Designing a nanobody against acyl carrier protein

The landmark of this site is a serine, the one that normally carries the phosphopantetheine arm of acyl carrier protein. Our target is an acyl carrier protein from Alphaproteobacteria, and the binder is a nanobody. Every structure and outcome here is computed, so treat each as a plausible estimate that has not been measured.

Target sequence: METVDQEVRSRISAALQEIVGRPVAVADETDIVNDLGLDSLAIMNFVMALEDEYDISMPLDRMAEVQTVGDLVRTIEELRGDSRK

Starting nanobody: QVQLVESGGGLVQPGGSLRLSCAASRSLFIILNHGWYRQAPGKERESVASHSWLGSTNYADSVKGRFTISRDNAKNTVYLQMNSLKPEDTAVYYCTTELPRYGERSWGQGTQVTVSS

Structure prediction before any mutation:
């Protein structure tokens, strides 16, 4: 019954697809920076879109802990549950 | 907090070179601003070099032409190449990282650079 993880993962995949303009295969182990061929502007737009979607602000210490899609899913879930800002 | 690991400091003669490294263990490194600061004994901490998330760089006048900041996004690492070192470059060098949107900044523990005269 991990529907929340699946929902966040689906949204991440959709957001990446929108930014890249093509289908993007993602797994929990997918390295956001190194595996997807995105530049800094594309990745910033992606992060901002997720922050807006979930009404969260990702602090530096959380940003520093994110490398993979799985890291990002966990971080979004924690921030939704902890604080809106 | 953010774990920034500096390395590459040490003792060097005037005119020598050192390369400092600052690695983050896990990070959306590419969308962060990075920089190097230094603090000599009895002085305030000062900015040395900065590298924006978009790739622009800035340097303190005292180091222009001698120091170069660079970034390796695949390794989550920022470098400071330090050439033509002078005794006045002796300091603890700190790596920083910063969120461009919110201005939140974090600091490494520092690495000692000593240029013996």
């Amino acid at each position: 019954m991990e529907t929340v993880d699946q929902e966040v993962r689906s949204r991440i995949s959709a957001a990446l697809q929108e930014i890249v303009g093509r289908p993007v295969a993602v797994a929990d182990e997918t390295d956001i920076v190194n595996d997807l061929g995105l530049d800094s502007l594309a990745i910033m737009n992606f992060v901002m879109a997720l922050e807006d979607e979930y009404d969260i602000s990702m602090p530096l210490d959380r940003m520093a802990e994110v490398q993979t899609v799985g890291d990002l899913v966990r971080t979004i879930e924690e921030l939704r549950g902890d604080s809106r800002k | 907090q953010v774990q920034l690991v500096e390395s590459g400091g040490g003792l060097v003669q005037p005119g020598g070179s050192l390369r400092l490294s600052c690695a983050a263990s896990r990070s959306l490194f590419i969308i962060l601003n990075h920089g190097w600061y230094r603090q000599a004994p009895g002085k305030e901490r000062e900015s040395v070099a900065s590298h924006s998330w978009l790739g622009s760089t800035n340097y303190a006048d005292s180091v222009k032409g001698r120091f170069t900041i660079s970034r390796d996004n695949a390794k989550n690492t920022v470098y400071l190449q330090m050439n033509s070192l002078k005794p006045e470059d002796t300091a603890v060098y700190y790596c920083t990282t910063e969120l461009p949107r919110y201005g939140e900044r974090s600091w490494g523990q520092g690495t000692q650079v000593t240029v013996s005269s």

Numbering runs sequentially along each chain, with no antibody scheme. Beside that serine, S40, the target presents a hydrophobic surface including I43, M44, V47, L60 and M63, bordered by acidic E51 and D61. Each round mutates the baseline, meaning the best nanobody so far.

1. T97Y and R101F change CDR3, where T97 touches target L60, and R101 lies against target M48 and forms a salt bridge with E51. The variant is predicted to bind worse and is dropped. It has no reliable placement on the target; the lost charge or the added bulk could be responsible.

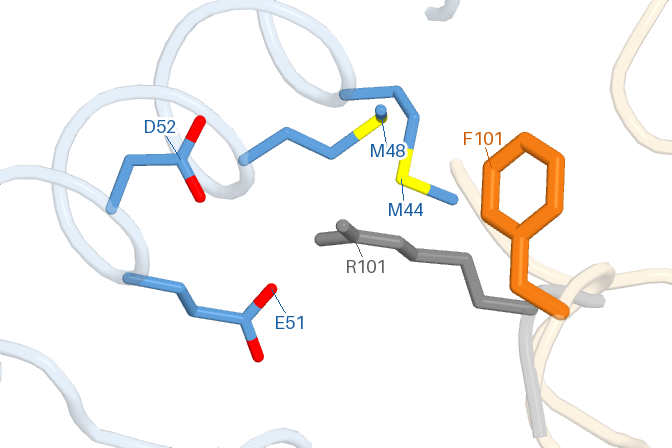
R101F near target M44, M48, E51 and D52, with the old side chain gray, the new one orange and target residues blue. Only one of the repeated predictions is pictured each time, with dashes for its possible hydrogen bonds; only those that persist from model to model count as bonds in the text.

2. I31R replaces a CDR1 isoleucine nestled among target S40, I43, M44, V47 and M63. The modelled interface deteriorates, so I31 stays. The docking becomes uncertain, probably because this greasy patch offers little to compensate for burying a charge.

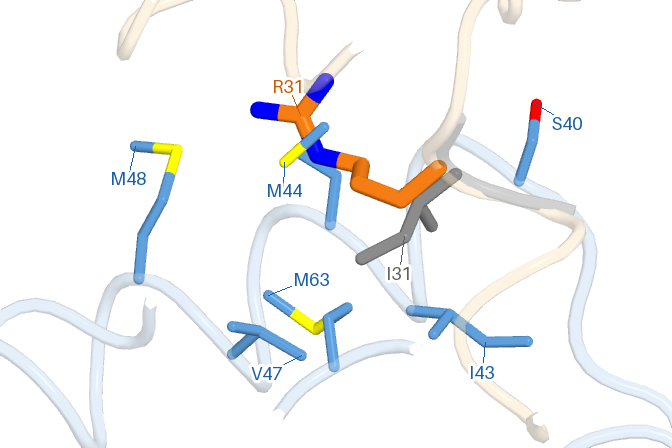
I31R, overlaid on the earlier design's pose, among target S40, I43, M44, V47 and M63.

3. W53F shrinks a CDR2 ring that covers target S40, L41 and M44. Predicted binding improves, making this the baseline. F53 gives up L41 but keeps the other contacts, including a backbone hydrogen bond to S40, while binder Y102 gains target E51. The local contacts don't readily explain the benefit.

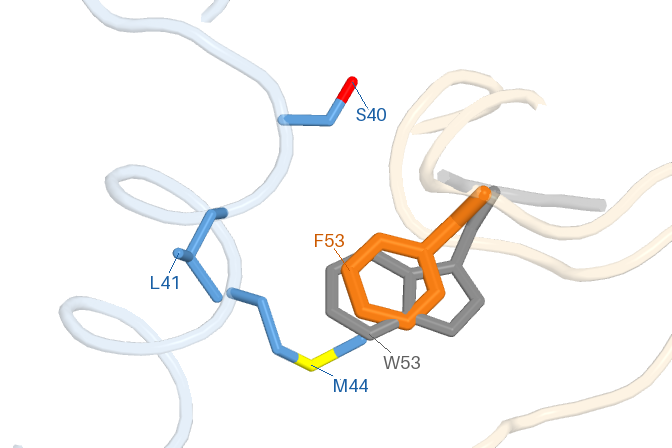
W53F beside target S40, L41 and M44.

4. S27L enlarges a CDR1 residue resting against target A64. This design is predicted to bind far worse and is discarded. No dependable pose emerges; perhaps the loop has room only for a small residue here.

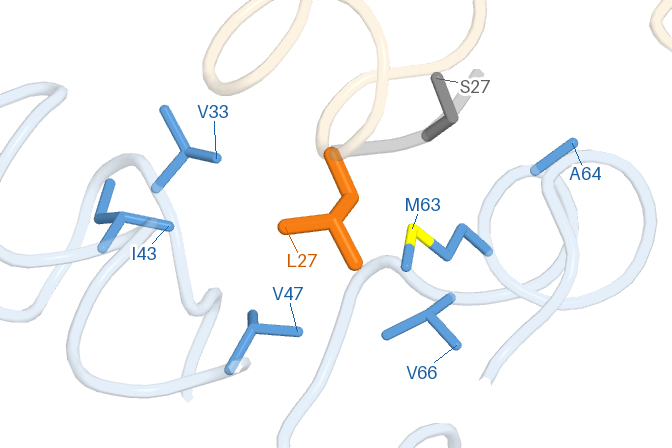
S27L near target M63, A64 and V66.

5. F53W comes with R101Q. Binder F53 touches target S40 and M44, while R101 currently hydrogen-bonds to the target's M48 backbone and pairs with E51 and D52. The modelled interface deteriorates, and neither mutation is kept. W53 regains target L41, but Q101 touches only M44. Losing the salt bridges may hurt, although undoing round 3 could be explanation enough.

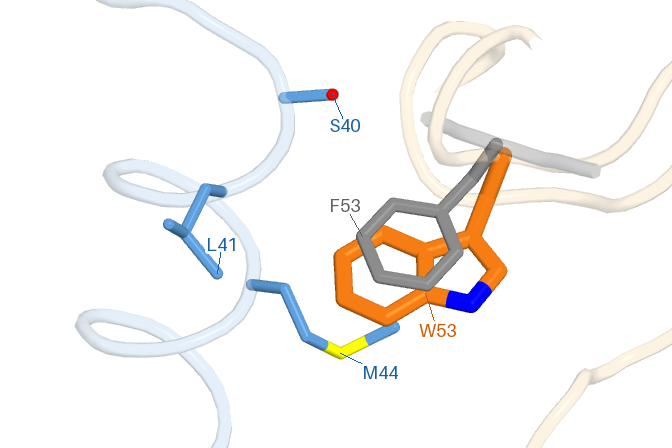
F53W beside target S40, L41 and M44.

6. F53W is now paired with L99W. Binder F53 contacts target S40 and M44, and L99 in CDR3 meets target P59, L60 and M63. The pair is predicted to bind better and is adopted. W53 again reaches L41, while W99 spans target M44, L60 and M63 and hydrogen-bonds to the M58 backbone. Only L99W now differs from the start, so it earns the credit, probably because indole combines a broad hydrophobic face with a hydrogen-bond donor.

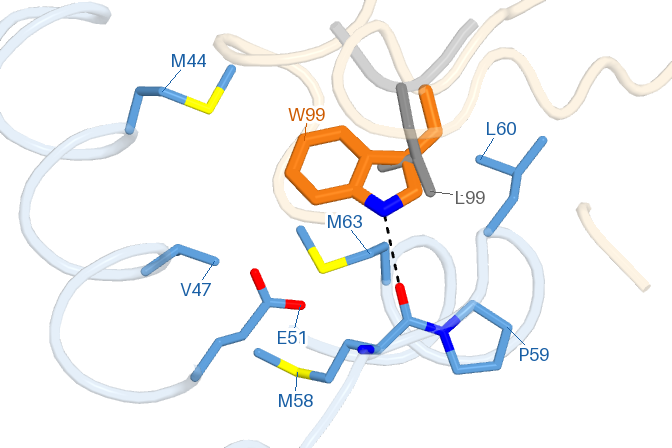
L99W among target M44, M58, P59, L60 and M63.

7. R101M and E104F remove charges from CDR3. R101 engages target M48 and E51; E104 lies along target P59 and L60, hydrogen-bonding to the latter's backbone. Predicted binding is much worse, and the baseline stands. The complex cannot be placed with confidence. Neither replacement can reproduce the polar bonds, a plausible cause, but their effects can't be separated.

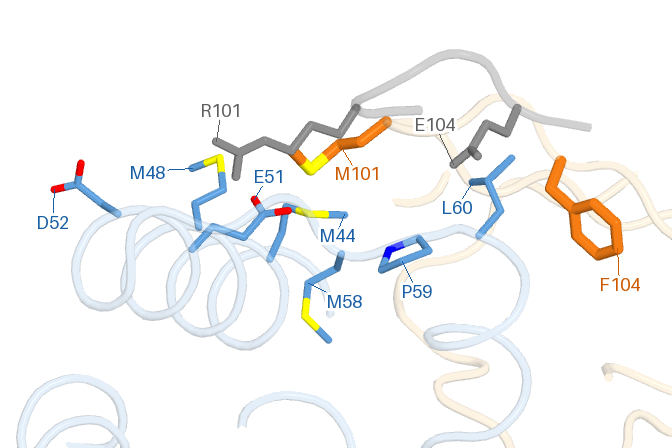
R101M and E104F near target M48, E51, P59 and L60.

8. L28Y and L54I alter CDR1 and CDR2. L28 sits against target I32, M63 and V66, with backbone-to-backbone hydrogen bonds to M63 and V66, whereas L54 only grazes target S40. The modelled interface deteriorates sharply, so both leucines stay. Y28 retains just the M63 contact, without those bonds, and I54 finds no consistent partner. Position 28 loses more, though its effect isn't isolated.

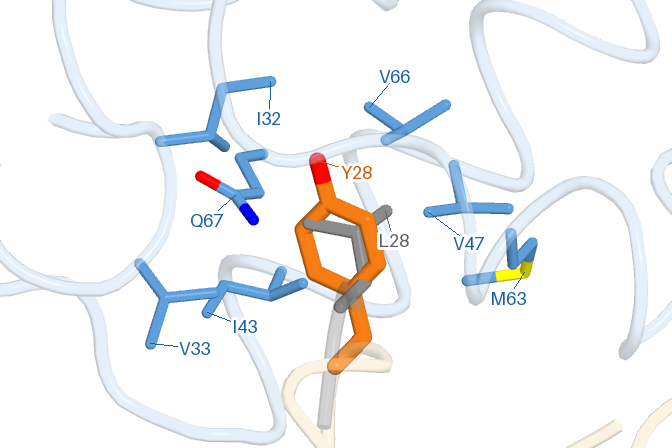
L28Y among target I32, V33, M63 and V66.

9. W53F and W99N replace the tryptophans covering target S40, L41 and M44, and target M44, L60 and M63, respectively. The result is predicted to bind worse and is set aside. F53 loses L41; N99 preserves the hydrogen bond to the M58 backbone but otherwise touches only M63. Since W53F helped earlier, lost surface at 99 is the likelier cause.

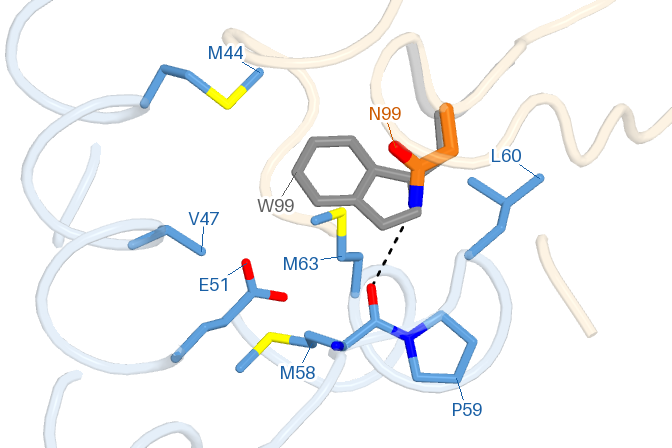
W99N among target M44, M58, L60 and M63.

10. L32I and R101V change a CDR1 leucine touching target L60 and the arginine engaging target M48 and E51. Predicted binding falls steeply, leaving the baseline in place. There is no trustworthy pose to inspect, but valine is short and cannot form the salt bridge to E51.

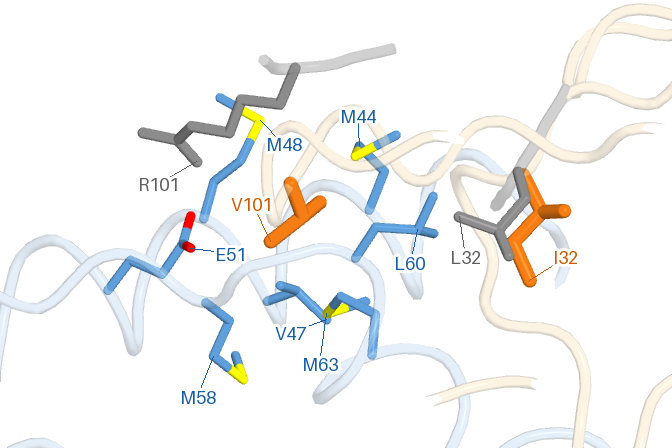
R101V and L32I, overlaid on the earlier design's pose, near target M48, E51 and L60.

11. L32I alone reshapes that same leucine against target L60. Predicted binding is essentially unchanged, and L32 is retained. The isoleucine only brushes L60, apparently at little cost, which points to R101V as the main liability in round 10.

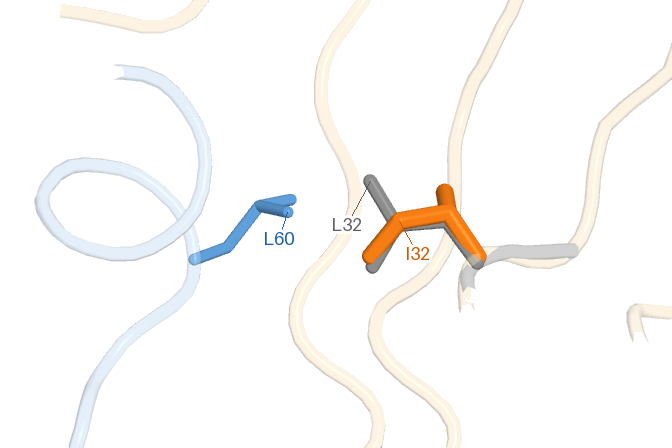
L32I beside target L60.

12. W99M substitutes a flexible chain for the ring that covers target M44, L60 and M63 and bonds to the M58 backbone. The modelled interface deteriorates badly, so W99 remains. Methionine keeps L60 and M63 but loses M44 and the hydrogen bond, suggesting that hydrophobicity alone is insufficient here.

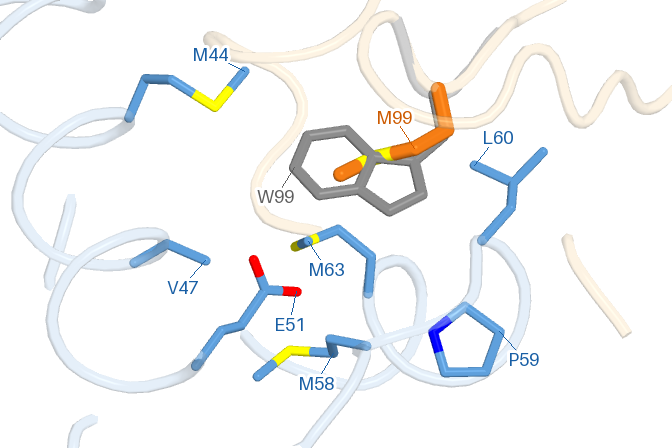
W99M among target M44, M58, L60 and M63.

13. L28W enlarges the leucine seated against target I32, M63 and V66. The nanobody is predicted to bind better, and W28 joins the baseline. It contacts target V33, I43, V47, M63 and V66 and still hydrogen-bonds to the M63 and V66 backbones. The indole probably fills this hydrophobic recess more completely. Tyrosine achieved no such fit in round 8, so shape seems to matter beyond aromaticity.

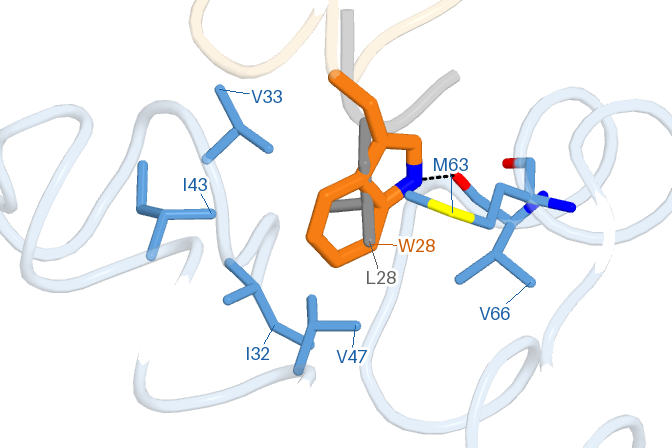
L28W among target V33, I43, V47, M63 and V66.

14. L32V shortens the leucine touching target L60. Binding is predicted to be far worse, and the mutation is rejected. Valine hardly reaches L60, but that was also true of the tolerated isoleucine, on an earlier baseline. The contacts don't explain so large a difference.

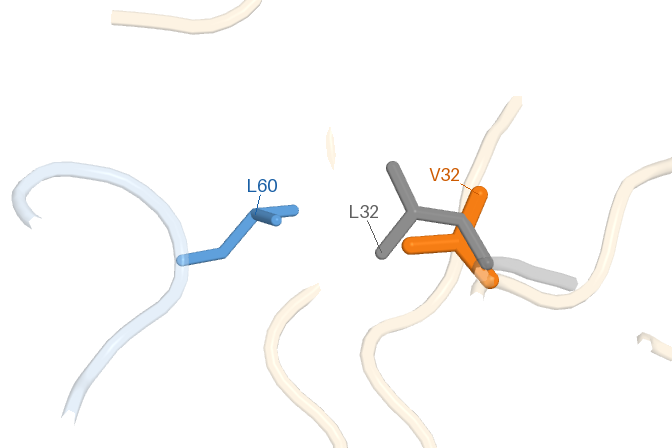
L32V beside target L60.

15. W99Y exchanges the ring now touching target M44, V47, P59, L60 and M63 and bonding to the M58 backbone. The prediction is about level, so the baseline keeps tryptophan. Y99 holds M44, L60 and M63 and hydrogen-bonds to target E51 instead. An aromatic face with a donor seems to be what both offer and leucine, methionine and asparagine lack.

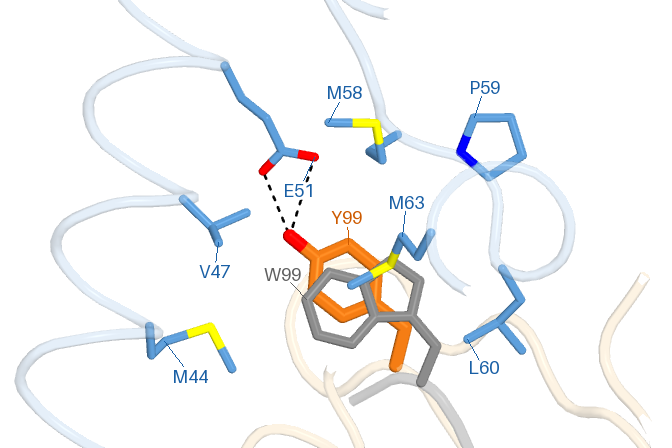
W99Y among target M44, E51, M58, L60 and M63.

16. I30P and S106R change CDR1 and CDR3, where I30 contacts target S40 and S106 just skims target L60. The modelled interface improves, and both are kept. P30 nestles against target V33, S40 and I43, with a backbone hydrogen bond to S40. R106 lies along L60 and forms a salt bridge with target D61. Proline may steady the loop while arginine complements the acidic rim, but neither can be credited alone.

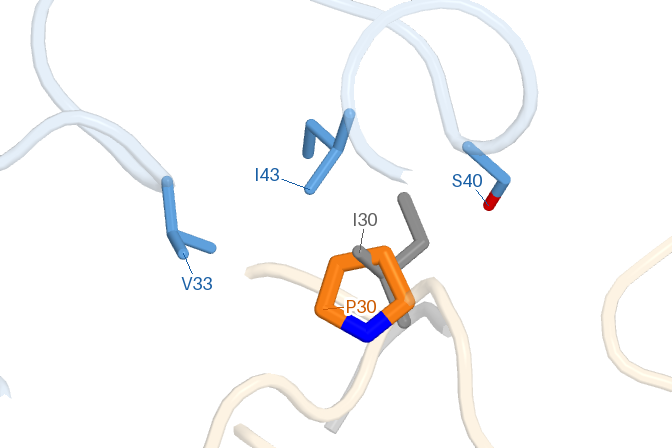
I30P beside target V33, S40 and I43.

The best design overall comes from round 16. It carries L28W, I30P, L99W and S106R, has a confidently modelled interface, and is predicted to bind far better than the start.

Final nanobody: QVQLVESGGGLVQPGGSLRLSCAASRSWFPILNHGWYRQAPGKERESVASHSWLGSTNYADSVKGRFTISRDNAKNTVYLQMNSLKPEDTAVYYCTTEWPRYGERRWGQGTQVTVSS

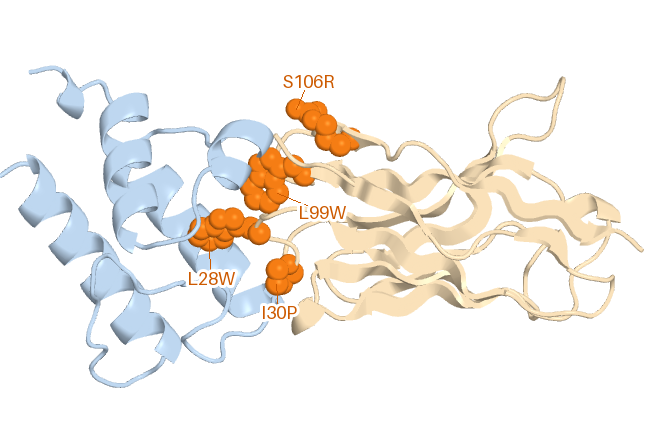
The final complex, with the target pale blue, the binder pale orange and side chains that differ from the start as orange spheres.

For this target, the predictions favor large rings on the hydrophobic centre and positive charges at its acidic edge. Binder position 28 does best with tryptophan, reaching target I43, V47, M63 and V66. Position 99 suits tryptophan or tyrosine, covering target M44, L60 and M63 while making a hydrogen bond. Around them, the favored binder keeps hydrophobic I31, leucine or isoleucine at 32, and an aromatic residue at 53 beside target S40. At the edge, it retains R101 facing target E51 and E104 bonded to the target's L60 backbone, although E104 is never tested alone. Binder P30 and R106 are supported as a pair.

The predictions argue against arginine at binder position 31, leucine at 27, valine at 32 and non-aromatic residues at 99. Every variant that neutralizes R101 is also predicted to bind worse, though each carries a second mutation.